The target is a helix-turn-helix protein.

Target sequence: MNHVKRMLYGSLSQKYSNKEIADKLGMGVGTITKYFSRDGTPKNMTLETLYKLADMAGVVISFTFKDIPE

Starting nanobody, numbered sequentially like the target: QVQLQESGGGLVQPGGSLRLSCAASGDVQYIVSWGWYRQSPGKQRELVATIFKFGLTLHVYSVKGRFTISRENAKNAWYLQMNSLKPEDTGVYYCHAVTNDFEESWGQGTQVTVSS

Predicted starting complex, target first:
């Protein structure tokens, strides 16, 4: 998931500041920073939030159950 | 270290198709995402599509339904099938790989030109 979050952030940061991302999601800027931290400080992201980020980035997420988990 | 080589670019008319290929060599066992980016003149490189090791795929809205990314593990290769090409798809296409420790590798790029 960290690779997915990081790729979405790369797309988002081309268009939006962290403050703008936070405002669109209705959360604090500090929460945004923790989601995309490289240091591994755990901040769980709900699937709803992940889809909201993908939508903001103009990206469709697709899953196949055959490849989940592991 | 991972080395990447693209192929399959070219000149095509609107509505046409192209298939891009990326071949990886080196430490390929550590790759966890296999992707394609593109860059139009005067713009930043942007994501097109990516496959992640555990079954998640991303496509940008503008290519959903027209472009299909696929991966062939036995050959350490992945592909971008581009159908219904439009002039706005013109650009340099780069294959991209990320390892489990977040090392990124890029190909040199292949030109795709869609011109009426």
């Amino acid at each position: 998931m960290n690779h997915v979050k990081r790729m979405l952030y790369g797309s988002l940061s081309q268009k939006y500041s962290n403050k703008e991302i936070a405002d669109k999601l209705g959360m604090g800027v500090g929460t945004i920073t923790k989601y995309f931290s490289r240091d591994g400080t755990p901040k769980n992201m709900t699937l709803e939030t992940l889809y909201k980020l993908a939508d903001m980035a103009g990206v469709v997420i697709s899953f196949t159950f055959k490849d989940i988990p592991e | 270290q991972v080395q990447l080589q693209e192929s399959g670019g070219g000149l095509v008319q609107p509505g046409g198709s192209l298939r891009l290929s990326c071949a990886a060599s080196g430490d390929v066992q550590y790759i966890v995402s296999w992707g394609w980016y593109r860059q139009s003149p005067g713009k930043q490189r942007e994501l097109v599509a990516t496959i992640f090791k555990f079954g998640l795929t991303l496509h940008v809205y503008s290519v959903k339904g027209r472009f299909t990314i696929s991966r062939e593990n036995a050959k350490n290769a992945w592909y971008l099938q581009m159908n219904s090409l439009k002039p706005e798809d013109t650009g340099v296409y780069y294959c991209h790989a990320v390892t489990n420790d977040f090392e990124e590798s890029w190909g040199q790029g292949t030109q795709v030109t869609v011109s009426s």

All structures and binding effects described here are computed, not measured.

## Design 1: positions 55, 57 and 100

The binder changes G to L at position 55, T to L at 57 and N to K at 100. G55 and T57 form backbone hydrogen bonds with the target's strand at T64 and S62, while N100 grazes target H3. Against the starting design, our first reference, these substitutions compromise predicted affinity. No reliable pose emerges, so contacts cannot explain the loss.

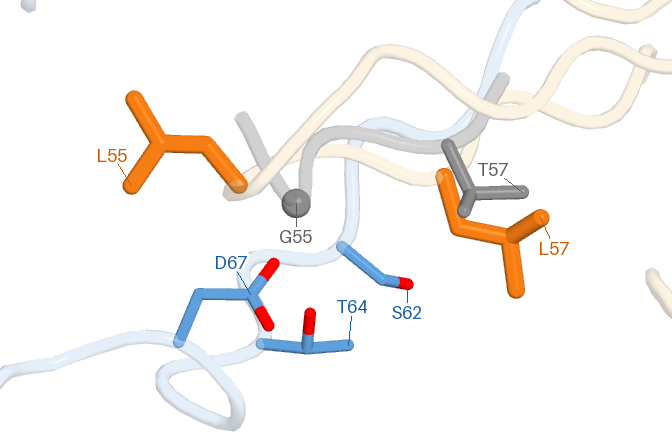
G to L at 55 and T to L at 57 near target S62, T64 and D67, with old side chains gray, new ones orange and target residues blue. Each close-up shows one of several predicted models, with close polar atoms joined by dashes; the description keeps to bonds found in a majority of the models.

## Design 2: positions 32, 50 and 99

Here V becomes T at position 32, T becomes S at 50 and T becomes V at 99. V32 rests on target H3, T50 rests on target M7, and T99 makes a backbone hydrogen bond to H3. The computed verdict is reduced binding. The pose is uncertain, but positions 32 and 50 each give up a methyl group that may help cover the target's helix.

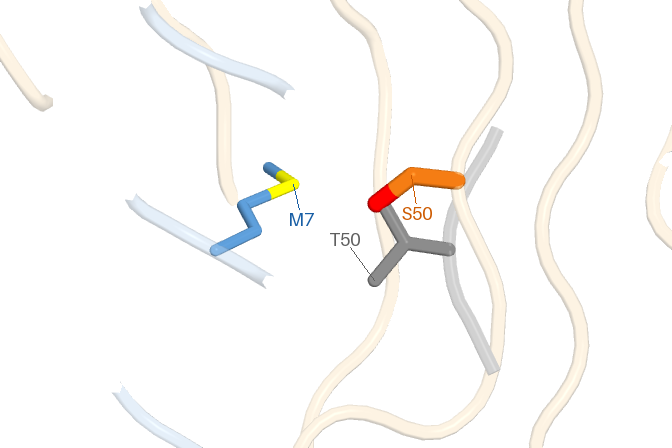
T to S at 50 beside target M7.

## Design 3: positions 32, 50 and 59

The substitutions are V to R at position 32, T to F at 50 and H to W at 59. The old residues meet target H3, M7 and the backbone of V60, respectively. Predicted engagement with the target fades. No dependable pose is available, though every replacement is larger, making crowding plausible.

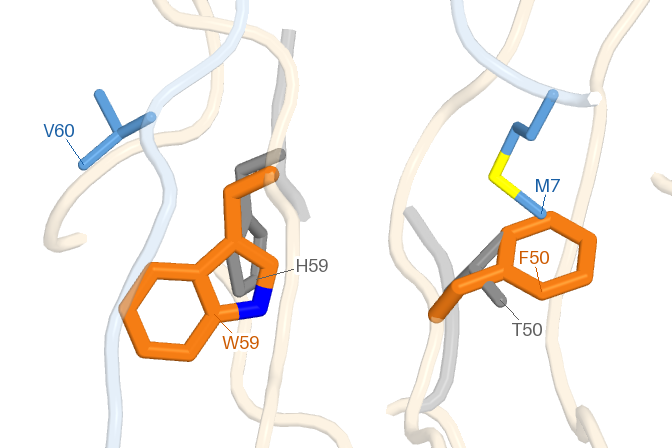
H to W at 59 and T to F at 50, with target M7 and V60.

## Design 4: positions 52, 56 and 102

This design takes F to I at position 52, L to Y at 56 and F to Q at 102. F52 covers target H3, V4 and M7; L56 touches V4, I61 and F63; F102 lies against N2, H3 and R6. Modelled binding worsens sharply. The binder cannot be placed with confidence, perhaps because broad nonpolar surfaces are reshaped all at once.

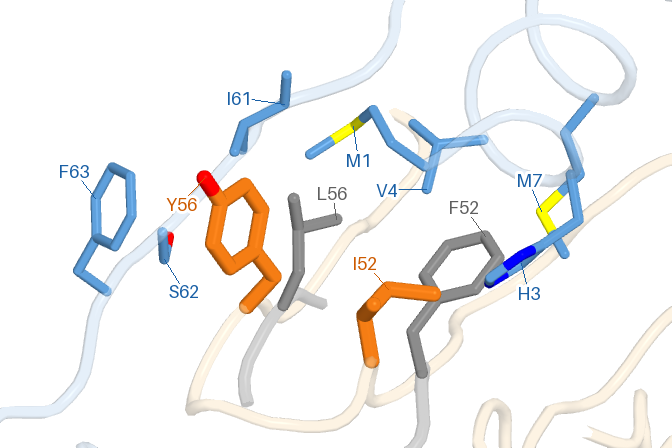
L to Y at 56 and F to I at 52, with target H3, V4, M7, I61 and F63.

## Design 5: positions 54, 58 and 100

The binder changes F to N at position 54, L to M at 58 and N to K at 100. F54 brushes target D67 and E70, L58 sits against M7, V59 and I61, and N100 skims H3. Binding is expected to increase, and all three substitutions enter the new reference.

M58 contacts target L8 and I61, N54 lightly touches M1, V4, F63 and I68, and K100 still only skims H3. Flexible methionine may fit well between the target's helix and strand, and asparagine may suit a marginal site better than a greasy ring. Neither effect is isolated.

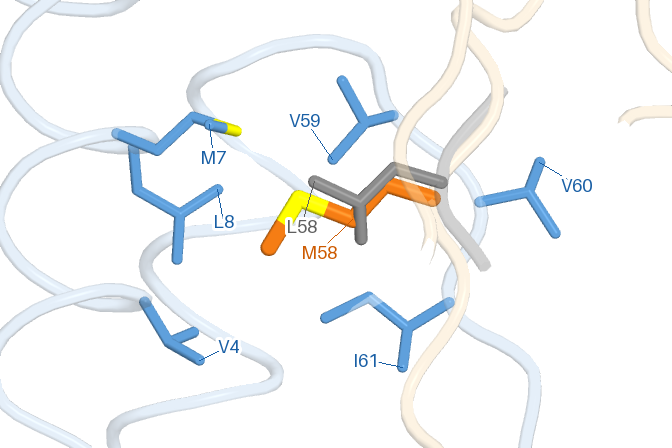
L to M at 58 among target V4, M7, L8, V59 and I61.

## Design 6: positions 56, 57 and 58

Next come L to V at position 56, T to I at 57 and M to L at 58. L56 touches target V4 and F63, T57 pairs with the S62 backbone, and M58 meets L8 and I61. The combination leaves predicted affinity about level, and the reference stays. V56 keeps both partners, I57 keeps the hydrogen bond while leaning on target S62 and T64, and L58 adds V59. Extra contacts need not improve a prediction.

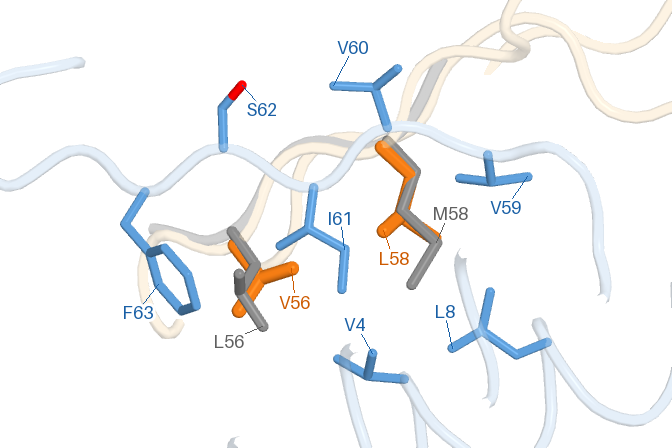
L to V at 56 and M to L at 58, with target V4, L8, V59, I61 and F63.

## Design 7: positions 32, 52 and 102

Here V becomes Q at position 32, F becomes P at 52 and F becomes W at 102. All the old residues touch target H3, with F52 also reaching V4 and M7, and F102 reaching N2, R6 and R38. The computed verdict is greatly reduced binding. The pose is unresolved, but proline removes an aromatic face and constrains the backbone, either of which could disturb CDR2.

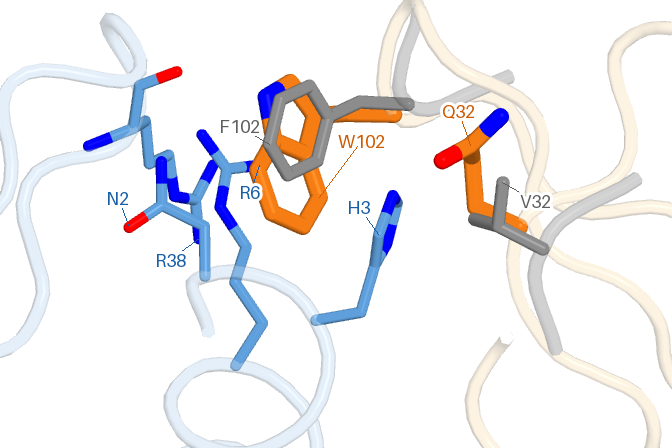
F to W at 102 and V to Q at 32, with target N2, H3, R6 and R38.

## Design 8: positions 56, 57 and 59

The substitutions are L to V at position 56, T to I at 57 and H to M at 59. L56 touches target V4 and F63, while T57 and H59 pair with the backbone of S62 and V60. Predicted engagement intensifies, and the reference adopts all three.

Those contacts persist, and binder M58 gains target V59. Valine and isoleucine favor extended backbones, which may steady the strand pairing. Design 6 shares both without a gain, suggesting that methionine at 58, 59 or both matters.

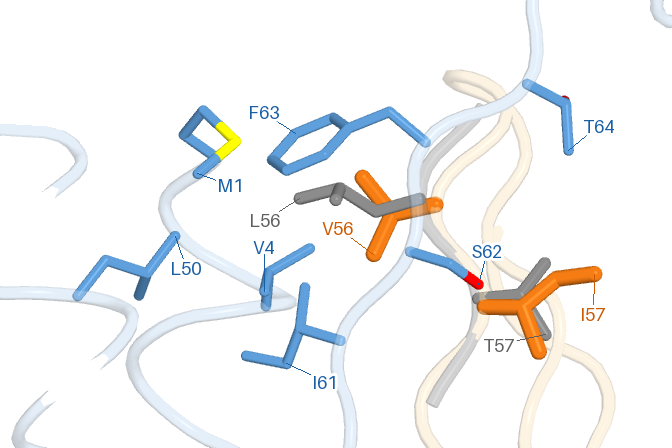
L to V at 56 and T to I at 57, with target V4, S62, F63 and T64.

## Design 9: positions 52, 56 and 58

This design takes F to S at position 52, V to S at 56 and M to E at 58. F52 covers target H3, V4 and M7, and V56 meets V4 and F63. M58 now spans V4, M7, L8, V59 and I61. Modelled binding worsens severely. No trustworthy pose results, but polar and charged groups are probably costly to bury on this greasy patch.

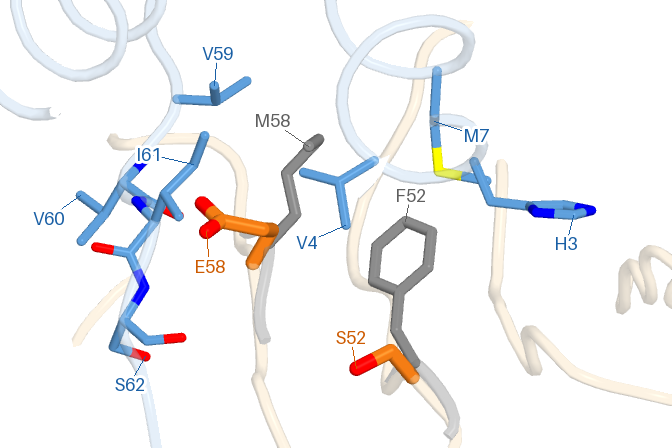
M to E at 58 and F to S at 52, laid onto the reference pose near target H3, V4, M7 and I61.

## Design 10: positions 30, 54 and 58

The binder changes Y to S at position 30, N to D at 54 and M to L at 58. Y30 has no lasting target contact, N54 grazes target M1, V4 and I68, and M58 bridges helix and strand. Binding is expected to decrease. S30 stays clear, D54 grazes only M1, and L58 keeps methionine's partners. Binder L47 and I57 even gain target M7 and T64, so contacts leave the decline unexplained.

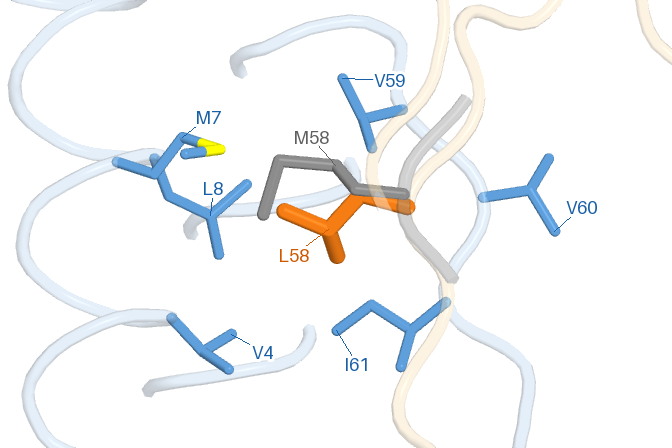
M to L at 58 among target V4, M7, L8, V59 and I61.

## Design 11: positions 50, 52 and 98

Here T becomes F at position 50, F becomes W at 52 and V becomes Q at 98. T50 touches target M7, F52 covers H3, V4 and M7, and V98 skims H3. These substitutions heavily compromise predicted affinity.

Both new rings keep the old partners, and Q98 presses closer to H3. Despite gains elsewhere, binder M58 loses target V4 and M7, and binder Q44 loses target Q14. The added bulk may push the helix away from M58.

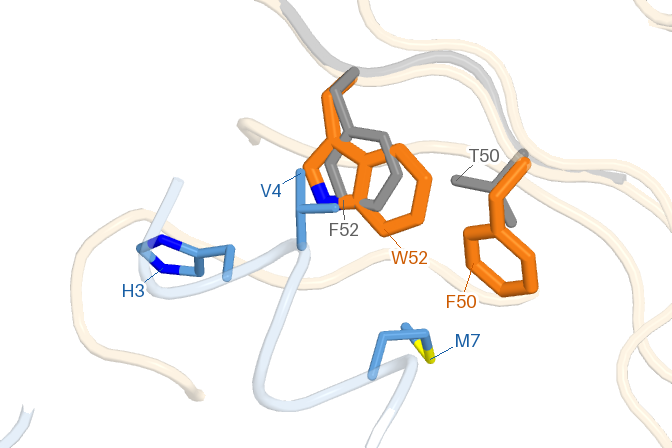
F to W at 52 and T to F at 50, with target H3, V4 and M7.

## Design 12: positions 53, 96 and 102

The substitutions are K to M at position 53, H to I at 96 and F to S at 102. K53 has no stable partner, H96 brushes target M7, and F102 lies against N2, H3 and R6. The computed verdict is reduced binding.

Neither M53 nor I96 holds a contact, while S102 hydrogen-bonds to target R6. Binder T99 loses its bond to H3, and Q44 loses target Q14. An exposed hydrogen bond, competing with water, probably cannot replace the ring's coverage.

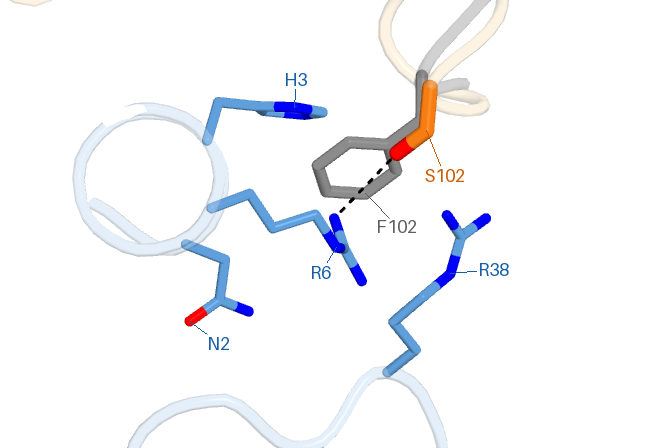
F to S at 102, with target N2, H3, R6 and R38.

## Design 13: positions 53, 58 and 98

This design takes K to D at position 53, M to L at 58 and V to E at 98. K53 lacks a steady contact, M58 fills the nonpolar patch around target L8 and I61, and V98 grazes H3. Predicted engagement fades. D53 remains unengaged, L58 keeps the same partners, and E98 settles against H3. Contacts offer no clear cause, though added negative charge or leucine's branched shape could contribute.

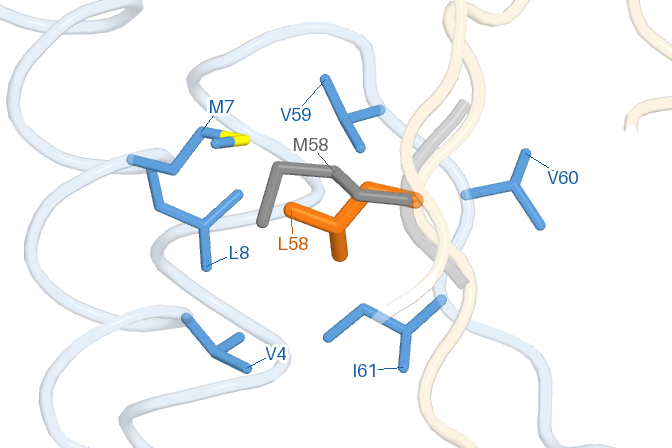
M to L at 58, with target V4, M7, L8, V59 and I61.

## Design 14: positions 33, 50 and 56

The binder changes S to A at position 33, T to V at 50 and V to P at 56. S33 skims target M7, T50 rests on it, and V56 meets V4 and F63. Modelled binding worsens. The replacements keep these contacts, but target M7 trades binder M58 for Y37. Proline may distort the paired strand, or the lost hydroxyl groups may help shape the binder.

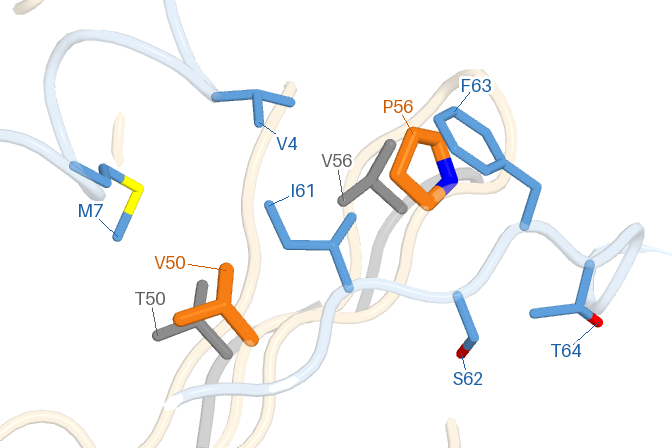
V to P at 56 and T to V at 50, with target V4, M7 and F63.

## Design 15: positions 32, 56 and 102

Here V becomes Y at position 32, V becomes L at 56 and F becomes A at 102. V32 touches target H3, V56 touches V4 and F63, and F102 covers N2, H3 and R6. Binding is expected to decrease greatly.

Y32 stays on H3, L56 swaps V4 for I61, A102 only grazes H3 and R6, and binder M58 loses target M7. Earlier references accommodate L56, so the missing ring or bulky tyrosine is the likelier cause.

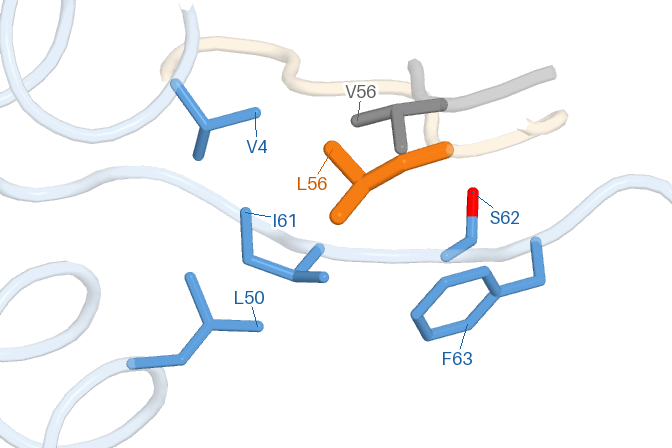
V to L at 56, with target V4, I61 and F63.

## Design 16: positions 56, 58 and 100

The substitutions are V to A at position 56, M to L at 58 and K to N at 100. V56 and M58 both touch target V4 among their other partners, and K100 brushes H3. The combination compromises predicted affinity. A56 retains only F63, L58 also loses V4, and N100 still brushes H3. Binder F102 gains target R38, but the shorter side chains probably leave V4 poorly covered.

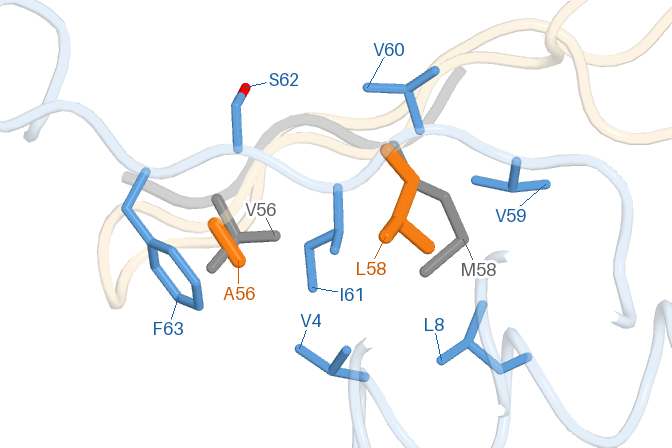
M to L at 58 and V to A at 56, with target V4, L8, I61 and F63.

## Design 17: positions 50, 56 and 57

This design takes T to Y at position 50, V to S at 56 and I to L at 57. T50 meets target M7, V56 meets V4 and F63, and I57 pairs with the S62 backbone. The computed verdict is much reduced binding.

L57 keeps the hydrogen bond, and Y50 stays on M7, joined by binder Y37 and L47, but S56 loses V4. A hydroxyl in a nonpolar site and a large ring at 50 are both plausible liabilities.

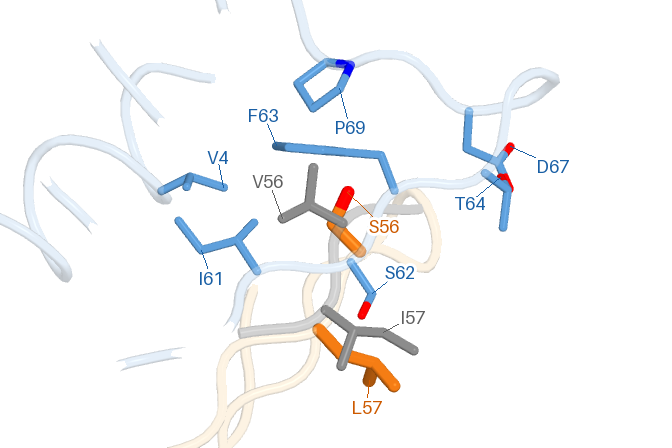
V to S at 56 and I to L at 57, with target V4, S62, F63 and T64.

## Design 18: positions 55, 98 and 102

The binder changes G to V at position 55, V to A at 98 and F to Y at 102. G55 pairs with the backbone of target T64, V98 skims H3, and F102 covers N2, H3 and R6. Predicted engagement fades. The replacements preserve these contacts and binder I57 gains target I68, but F52 loses target M7. Glycine may permit a backbone shape that valine strains, shifting CDR2.

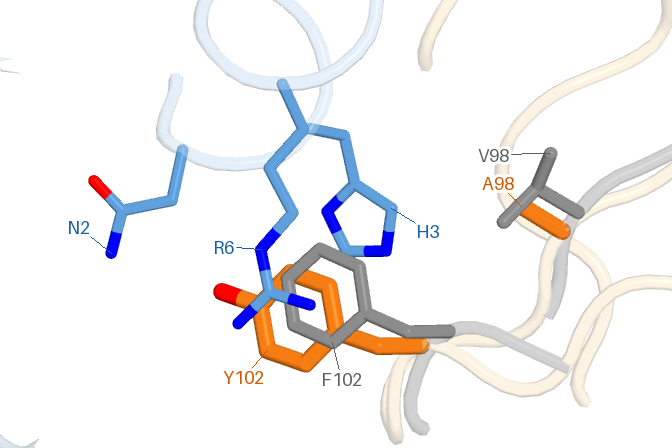
F to Y at 102 and V to A at 98, with target N2, H3 and R6.

## What the predictions favor

The best overall is design 8, predicted to bind far better than the start, with moderate confidence in its interface. It carries N54, V56, I57, M58, M59 and K100.

Final sequence: QVQLQESGGGLVQPGGSLRLSCAASGDVQYIVSWGWYRQSPGKQRELVATIFKNGVIMMVYSVKGRFTISRENAKNAWYLQMNSLKPEDTGVYYCHAVTKDFEESWGQGTQVTVSS

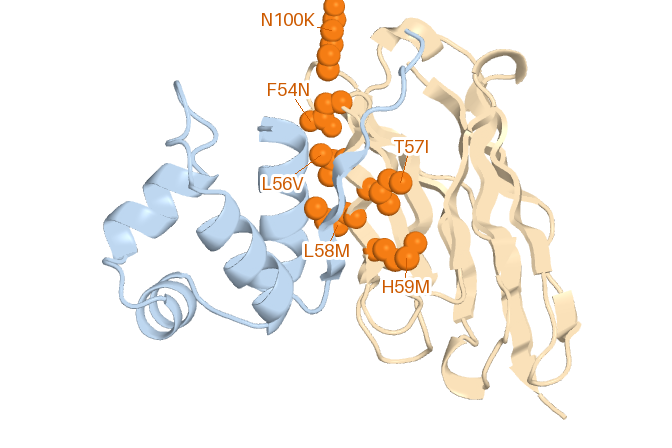
The final complex, with the target pale blue, the binder pale orange and side chains that differ from the start as orange spheres.

The predictions favor a binder that pairs with the target's strand while covering the neighboring helix. Binder G55, I57, M59 and Y61 make backbone hydrogen bonds to target T64, S62, V60 and G58, and Y61 also bonds to D55. Glycine at 55 and strand-compatible residues after it appear to suit this pairing. Binder Q44 and R45 add contact at target Q14.

The patch formed by target V4, M7, L8, V59, I61 and F63 favors nonpolar side chains of moderate size: valine or leucine at binder position 56 and preferably methionine at 58, with compact threonine at 50 beside M7. Around target H3, the predictions favor V32, the backbone bond from T99, and phenylalanine at both 52 and 102.

Because substitutions come in groups, individual preferences remain inferences. The predictions argue against polar or charged residues at 56 and 58, proline in the contacting part of CDR2, large side chains at 32 and 50, and replacing either phenylalanine, even with another aromatic residue.